Reading the interface of a minibinder against a bacterial immunity protein

The target is a contact-dependent growth inhibition system immunity protein from an unclassified Jatrophihabitans, possibly a single domain of it: MKDFKALENLLAGYLHEDWRDEYESAWSAIRDFALSEPTHAPALGAEVHDLLERFSDEDDAVVAQFLTSDLGLGYAAEADGWGSYREWLLAVADQVDELLRGQPPEPPDRPRSGSAQV

The starting design is a 94-residue minibinder: DEKRRAVLRAIKRRARQSPFPGGREVDEEEVRRQIEREAREILERYFGEGFKSVEVIDLKKFRDENGIVDMIIARIKVEVNGKERRAAVSKYRQ

The site on the target is largely acidic. It includes helical residues such as K5, E8, N9, G13, Y14, D21, E22 and S36, and loop residues such as H16, D18, Y23 and E37. The binder meets it with its first helix and three strands. All structures and effects described here come from computation, with none measured in the laboratory. Each step edits the working design, the best so far, and is compared with it.

The first step, R5F/F62K, is predicted to bind much more tightly. In the binder's first helix, F5 gives up arginine's salt bridge to target E24 and lies against target D21 and E22. On the first strand, K62 keeps the contact with target K5 and adds a salt bridge to target E8. Either edit could be responsible, and both enter the working design.

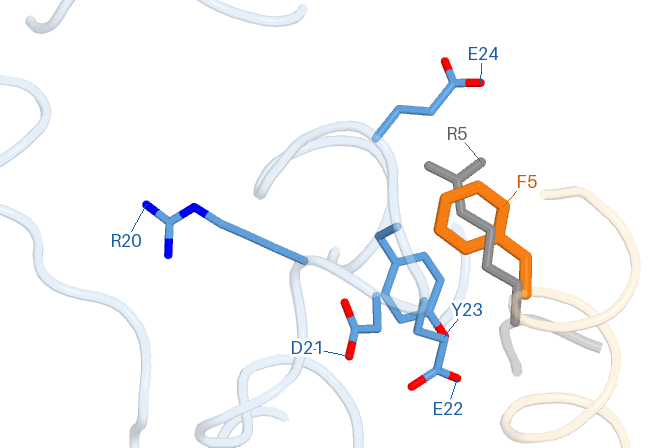
R5F is shown with target R20 through E24, the old side chain in gray, the new one in orange and target residues in blue. Here and below, any dashes link polar atoms that lie close in one sampled model; the description keeps to bonds found in a majority of the models.

With K60R/R75H, on the first and second strands, predicted binding is weaker. R60 reproduces lysine's salt bridge to target E8 and hydrogen bond to the backbone of target D70. H75 hydrogen bonds to target E8, where arginine has no steady contact in this model. Binder R85 loses some packing on target D21, but the contacts do not clearly explain the decline. Neither edit is kept.

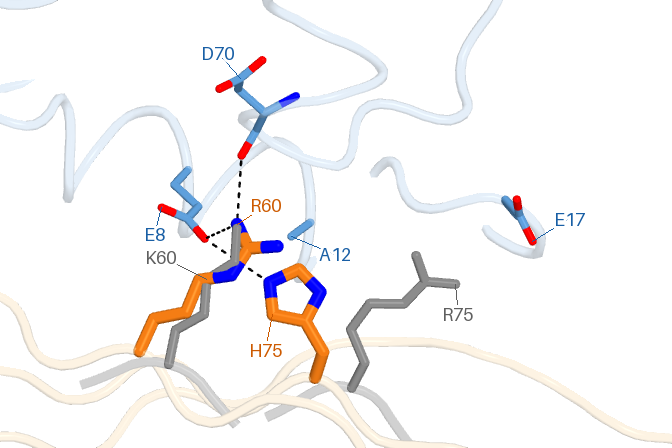
K60R/R75H is shown with target E8, A12, E17 and D70.

R16I, in the first helix, is predicted to bind more weakly. Arginine hydrogen bonds to target Y14 and pairs with target E37, whereas isoleucine only rests against target S36 and E37. A branched hydrophobic group may sit poorly on this polar patch, and R16 stays.

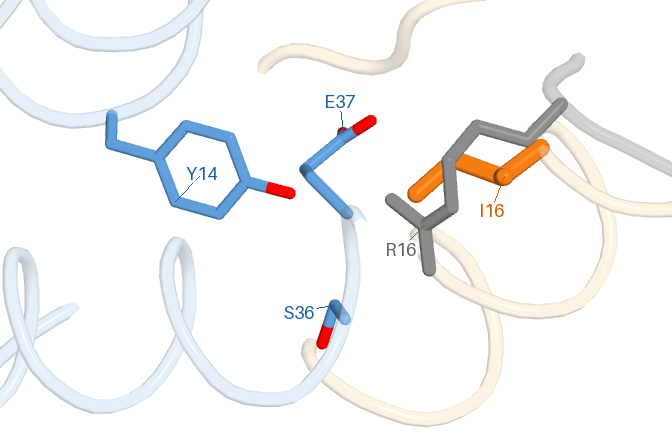
R16I is shown with target Y14, S36 and E37.

The helix edits L8R/K12R give a design predicted to bind much more weakly. Binder K12 hydrogen bonds to target Y23 and the G13 backbone, lies against Y14 and pairs with E22. R12 keeps all of this and adds a salt bridge to target D32. R8 retains leucine's contact with target E22 and gains a salt bridge to D21. Contacts fade elsewhere, including binder R16 to target Y14, so the bulkier side chains may disturb their neighbors. Extra salt bridges do not guarantee a better interface, and the pair is dropped.

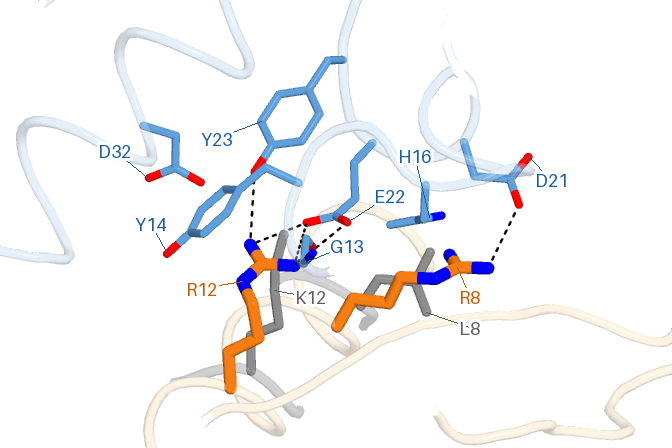
L8R/K12R is shown with target G13, Y14, H16, D21, E22, Y23 and D32.

M71K/K83H, on the second and third strands, is predicted to bind far more weakly, and the model cannot place the binder reliably. In the working design, M71 lies against target K5, N9 and H40, while K83 pairs with target D21. A lysine beside target K5 could be repelled, though the two edits cannot be separated. Both are discarded.

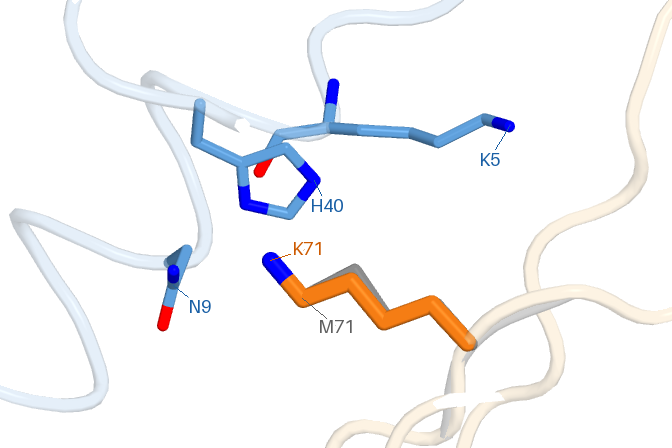
M71K is shown with target K5, N9 and H40, the variant laid onto the earlier pose.

For R9Y/D70W, the prediction is weaker binding. Helix residue R9 rests on target E22 and Y23, while tyrosine only grazes target D32 and S36. On the second strand, binder D70 trades its salt bridge with target K5 for tryptophan packing. The binder shifts, and its K60 loses its links to target E8 and D70. These lost polar contacts may explain the result, and the working design stands.

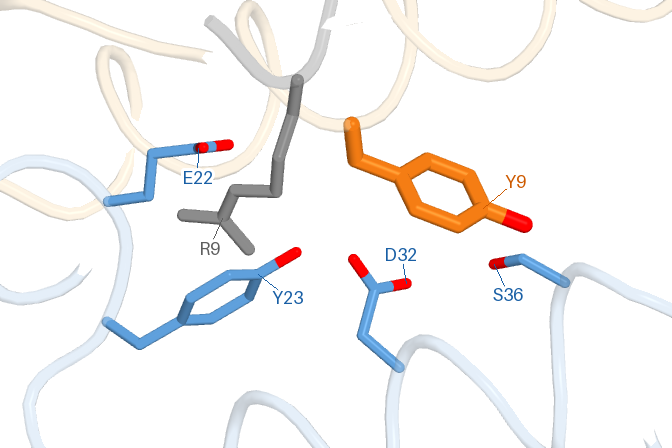
R9Y is shown with target E22, Y23, D32 and S36.

K12E/I73L is predicted to bind much more weakly, with no dependable binding position. The first edit reverses the charge facing target E22, and the second reshapes a second-strand side chain that touches target E8. Charge reversal is the likelier culprit, but this pair alone cannot show it. Neither is carried forward.

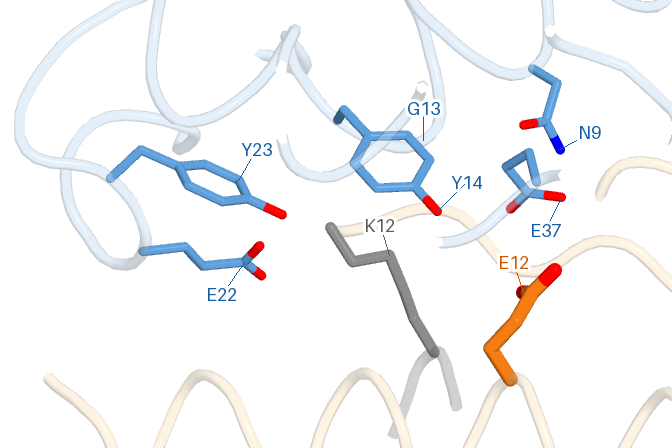
K12E is shown with target N9, G13, Y14, E22, Y23 and E37.

A87V/A88W, on the third strand, leaves predicted binding about the same. Both alanines make simple packing contacts, with target H16 and A12 respectively. V87 instead touches target E22, and W88 spreads over target H16, E17 and D18, forming hydrogen bonds. The binder moves, however, and its salt bridges from R16 to target E37 and from K60 to target E8 break. Gains and losses seem to cancel, so the alanines remain.

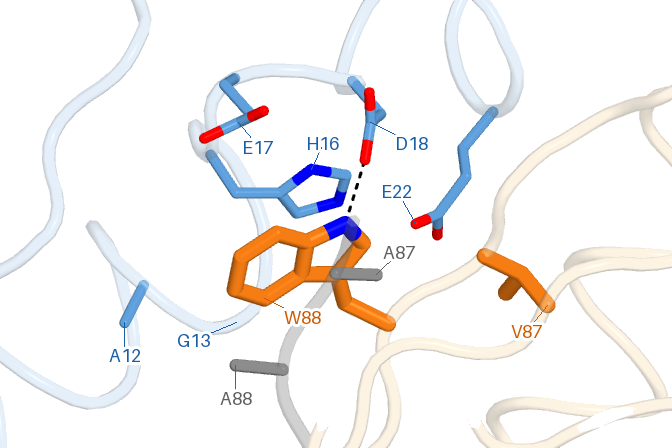
A87V/A88W is shown with target A12, G13, H16, E17, D18 and E22.

On its own, K12E is predicted to bind far more weakly. Lysine's contacts with target G13, Y14, E22 and Y23 vanish, and the glutamate sits near the like charge of target E37. This edit is enough to account for the earlier K12E/I73L result, leaving the effect of I73L unknown. K12 is retained.

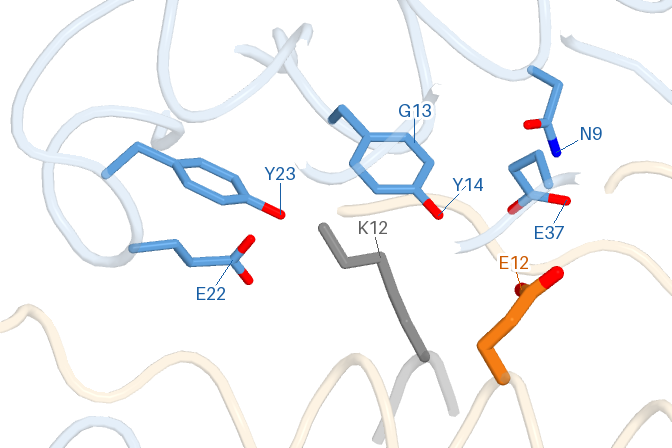
K12E is shown with target N9, G13, Y14, E22, Y23 and E37.

R85K, on the third strand, is predicted to bind more tightly. Arginine touches target D18 and forms a salt bridge with D21, while lysine merely rests against D21. Elsewhere, binder I73 gains contact with target A12 and binder R75 with target H16, although some polar links are lost. The smaller side chain may let the strands settle better, an indirect benefit. K85 joins the working design.

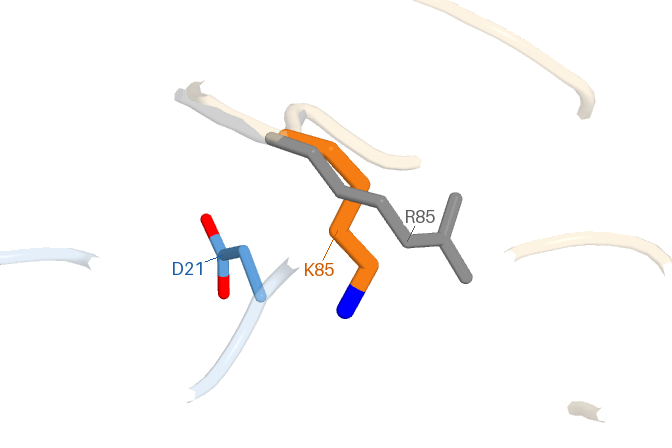
R85K is shown with target D21, the old binder laid onto the new pose.

With E2R/R63P, the binder is predicted to bind much more weakly. Helix position 2 has no steady target contact before or after, and P63 preserves the first strand's backbone hydrogen bond to target K5. The newly gained contacts of binder I73 and R75 disappear. Proline may strain the strand, but the contacts say little about why the loss is so large. The pair is set aside.

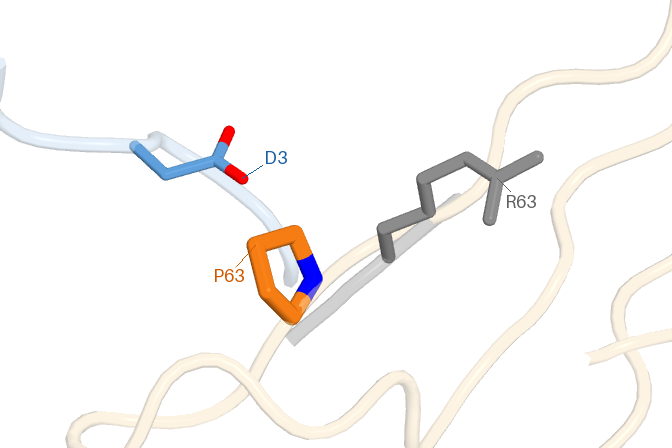
R63P is shown with target D3.

R16A makes no appreciable difference to predicted binding. Alanine gives up all of arginine's contacts with target Y14, S36 and E37, so these appear dispensable. The cost of R16I therefore probably reflects what isoleucine adds more than what arginine supplies. With nothing gained, R16 stays.

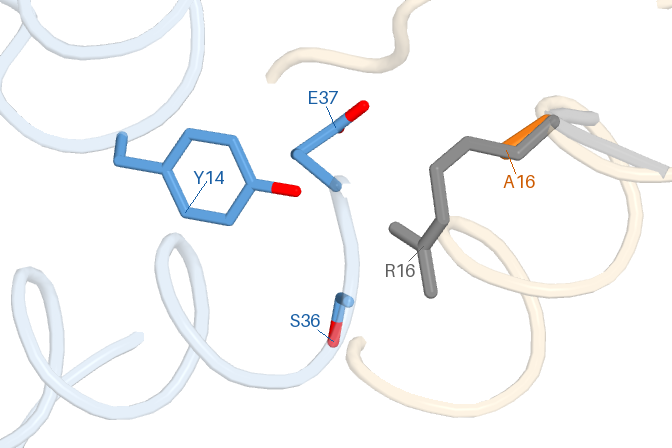
R16A is shown with target Y14, S36 and E37.

R75M/A88E is predicted to bind far more weakly, and no trustworthy complex emerges. In the working design, R75 now hydrogen bonds to target H16 and pairs with D18. A88 fits against target G13 and H16, its backbone hydrogen bonded to E22. Removing a positive charge and adding a negative one plausibly works against this acidic loop. Neither edit is adopted.

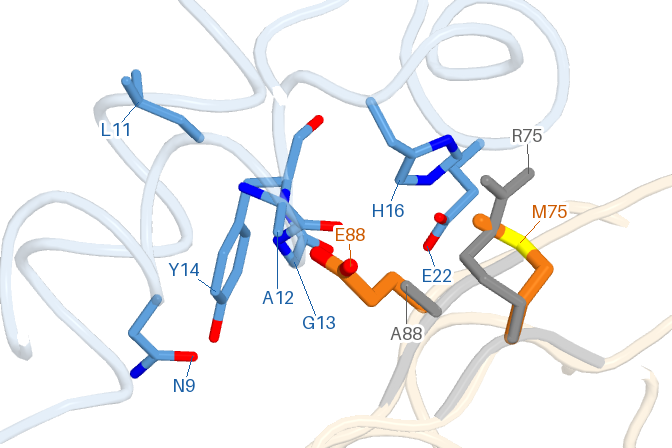
R75M/A88E is shown with target N9, L11, A12, G13, Y14, H16 and E22, the variant laid onto the earlier pose.

For K62V/S90I, the prediction is tighter binding. V62 gives up the salt bridge to target E8 and leans on target K5. On the third strand, I90 exchanges serine's hydrogen bond to target N9 for packing against G13 and Y14. Glycine leaves room for a hydrophobic side chain, and valine and isoleucine both suit strands. Either could contribute, and both go into the working design.

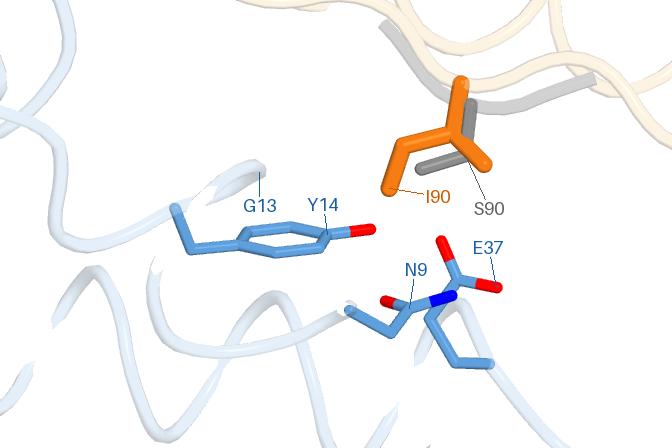
S90I is shown with target N9, G13, Y14 and E37.

A87V/A88K is predicted to bind more weakly. V87 touches target E22 just as alanine now does, and K88 keeps alanine's contacts while adding a salt bridge to target E17. Meanwhile binder R16, K60 and V62 lose contacts with target E37, D70 and K5 respectively. The local gain may come at the expense of the wider fit, and the edits are left out.

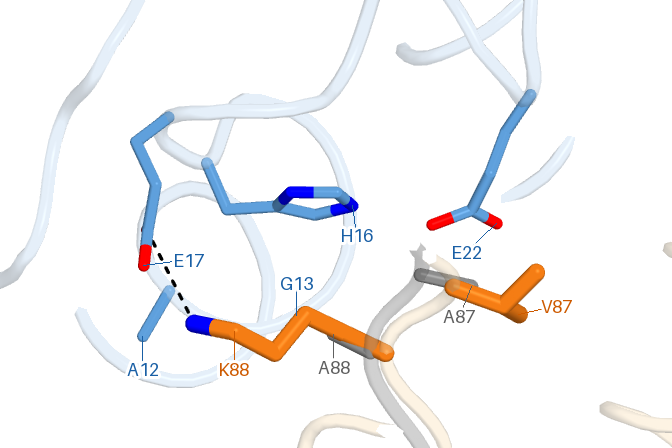
A87V/A88K is shown with target A12, G13, H16, E17 and E22.

The helix pair K12N/R16L is predicted to bind much more weakly. N12 only brushes target Y14, losing lysine's links to G13 and E22, and L16 makes none of arginine's contacts. Binder F5 and L8 also lose packing on target Y23 and E22. Since R16A is tolerated, losing K12 is the likelier cause, though leucine may add to it. The working design is unchanged.

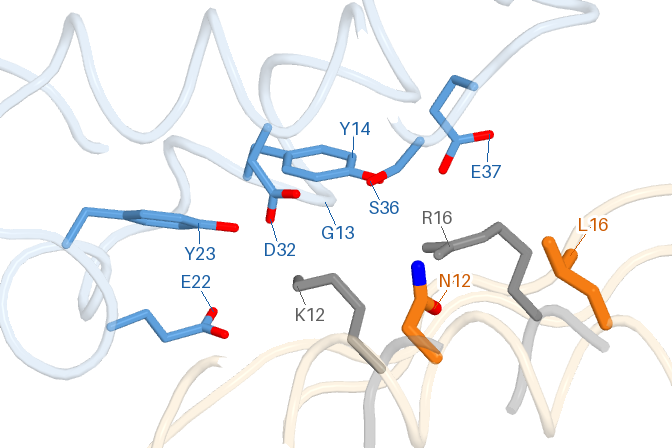
K12N/R16L is shown with target G13, Y14, E22, Y23, D32, S36 and E37.

R75S/A87Q is predicted to bind about as tightly as the working design. Serine abandons arginine's contacts with target H16 and D18, while Q87 adds a hydrogen bond to target E22. Either R75 matters little or glutamine compensates, which casts some suspicion on A88E in the R75M/A88E result. The pair is not kept.

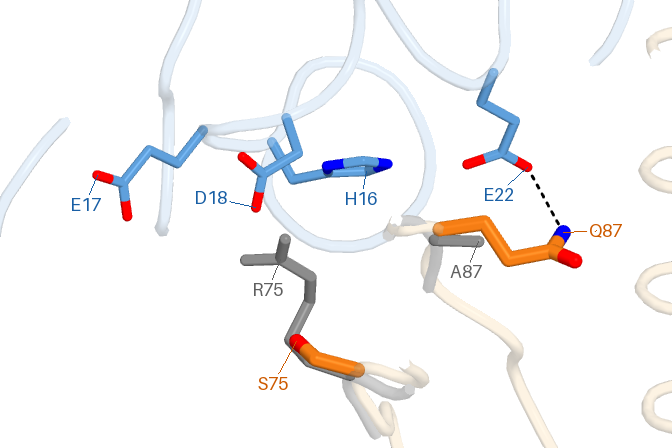
R75S/A87Q is shown with target H16, E17, D18 and E22.

With R16E, predicted binding is weaker. A like charge replaces the salt bridge to target E37, the binder shifts, and its K12 loses the hydrogen bond to target G13. Given the neutral result for alanine, repulsion is a better explanation than the missing bridge. R16 remains.

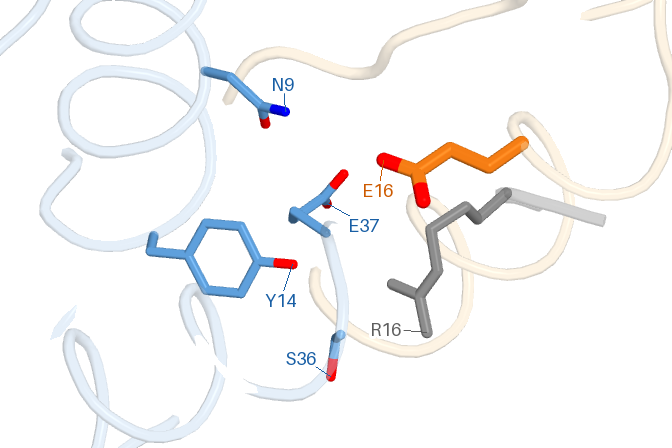
R16E is shown with target N9, Y14, S36 and E37.

The best design overall carries R5F/F62V/R85K/S90I relative to the start. It has a confidently modelled interface and is predicted to bind much more tightly than the starting design: DEKRFAVLRAIKRRARQSPFPGGREVDEEEVRRQIEREAREILERYFGEGFKSVEVIDLKKVRDENGIVDMIIARIKVEVNGKEKRAAVIKYRQ

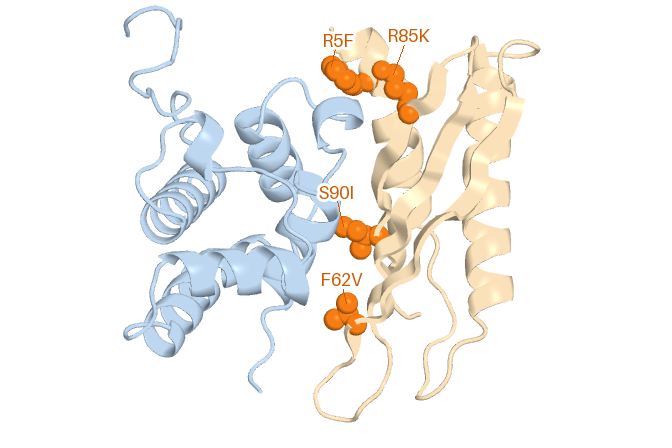
The final complex is shown with the target in pale blue, the binder in pale orange and side chains that differ from the start as orange spheres.

Against this target, the predictions favor a lysine at binder position 12, reaching target G13, Y14 and E22, with hydrophobic packing nearby. In the best design, F5 covers target E22 to E24, L8 touches E22, I90 covers G13 and Y14, and V62 meets K5, although none of these hydrophobic residues is tested alone. Lysine is preferred to arginine at binder position 85, beside target D21. Binder K60, D70 and M71 are worth keeping opposite target E8, K5 and N9, again on the evidence of paired edits. Alanine suffices at binder positions 87 and 88, and position 16 accepts arginine or alanine.

The predictions disfavor acidic residues at binder positions 12 and 16, and probably 88, as well as isoleucine at 16 and possibly proline at 63. They also caution against adding large positive side chains simply because the target is acidic, since a new salt bridge can come with a poorer fit across the rest of the interface.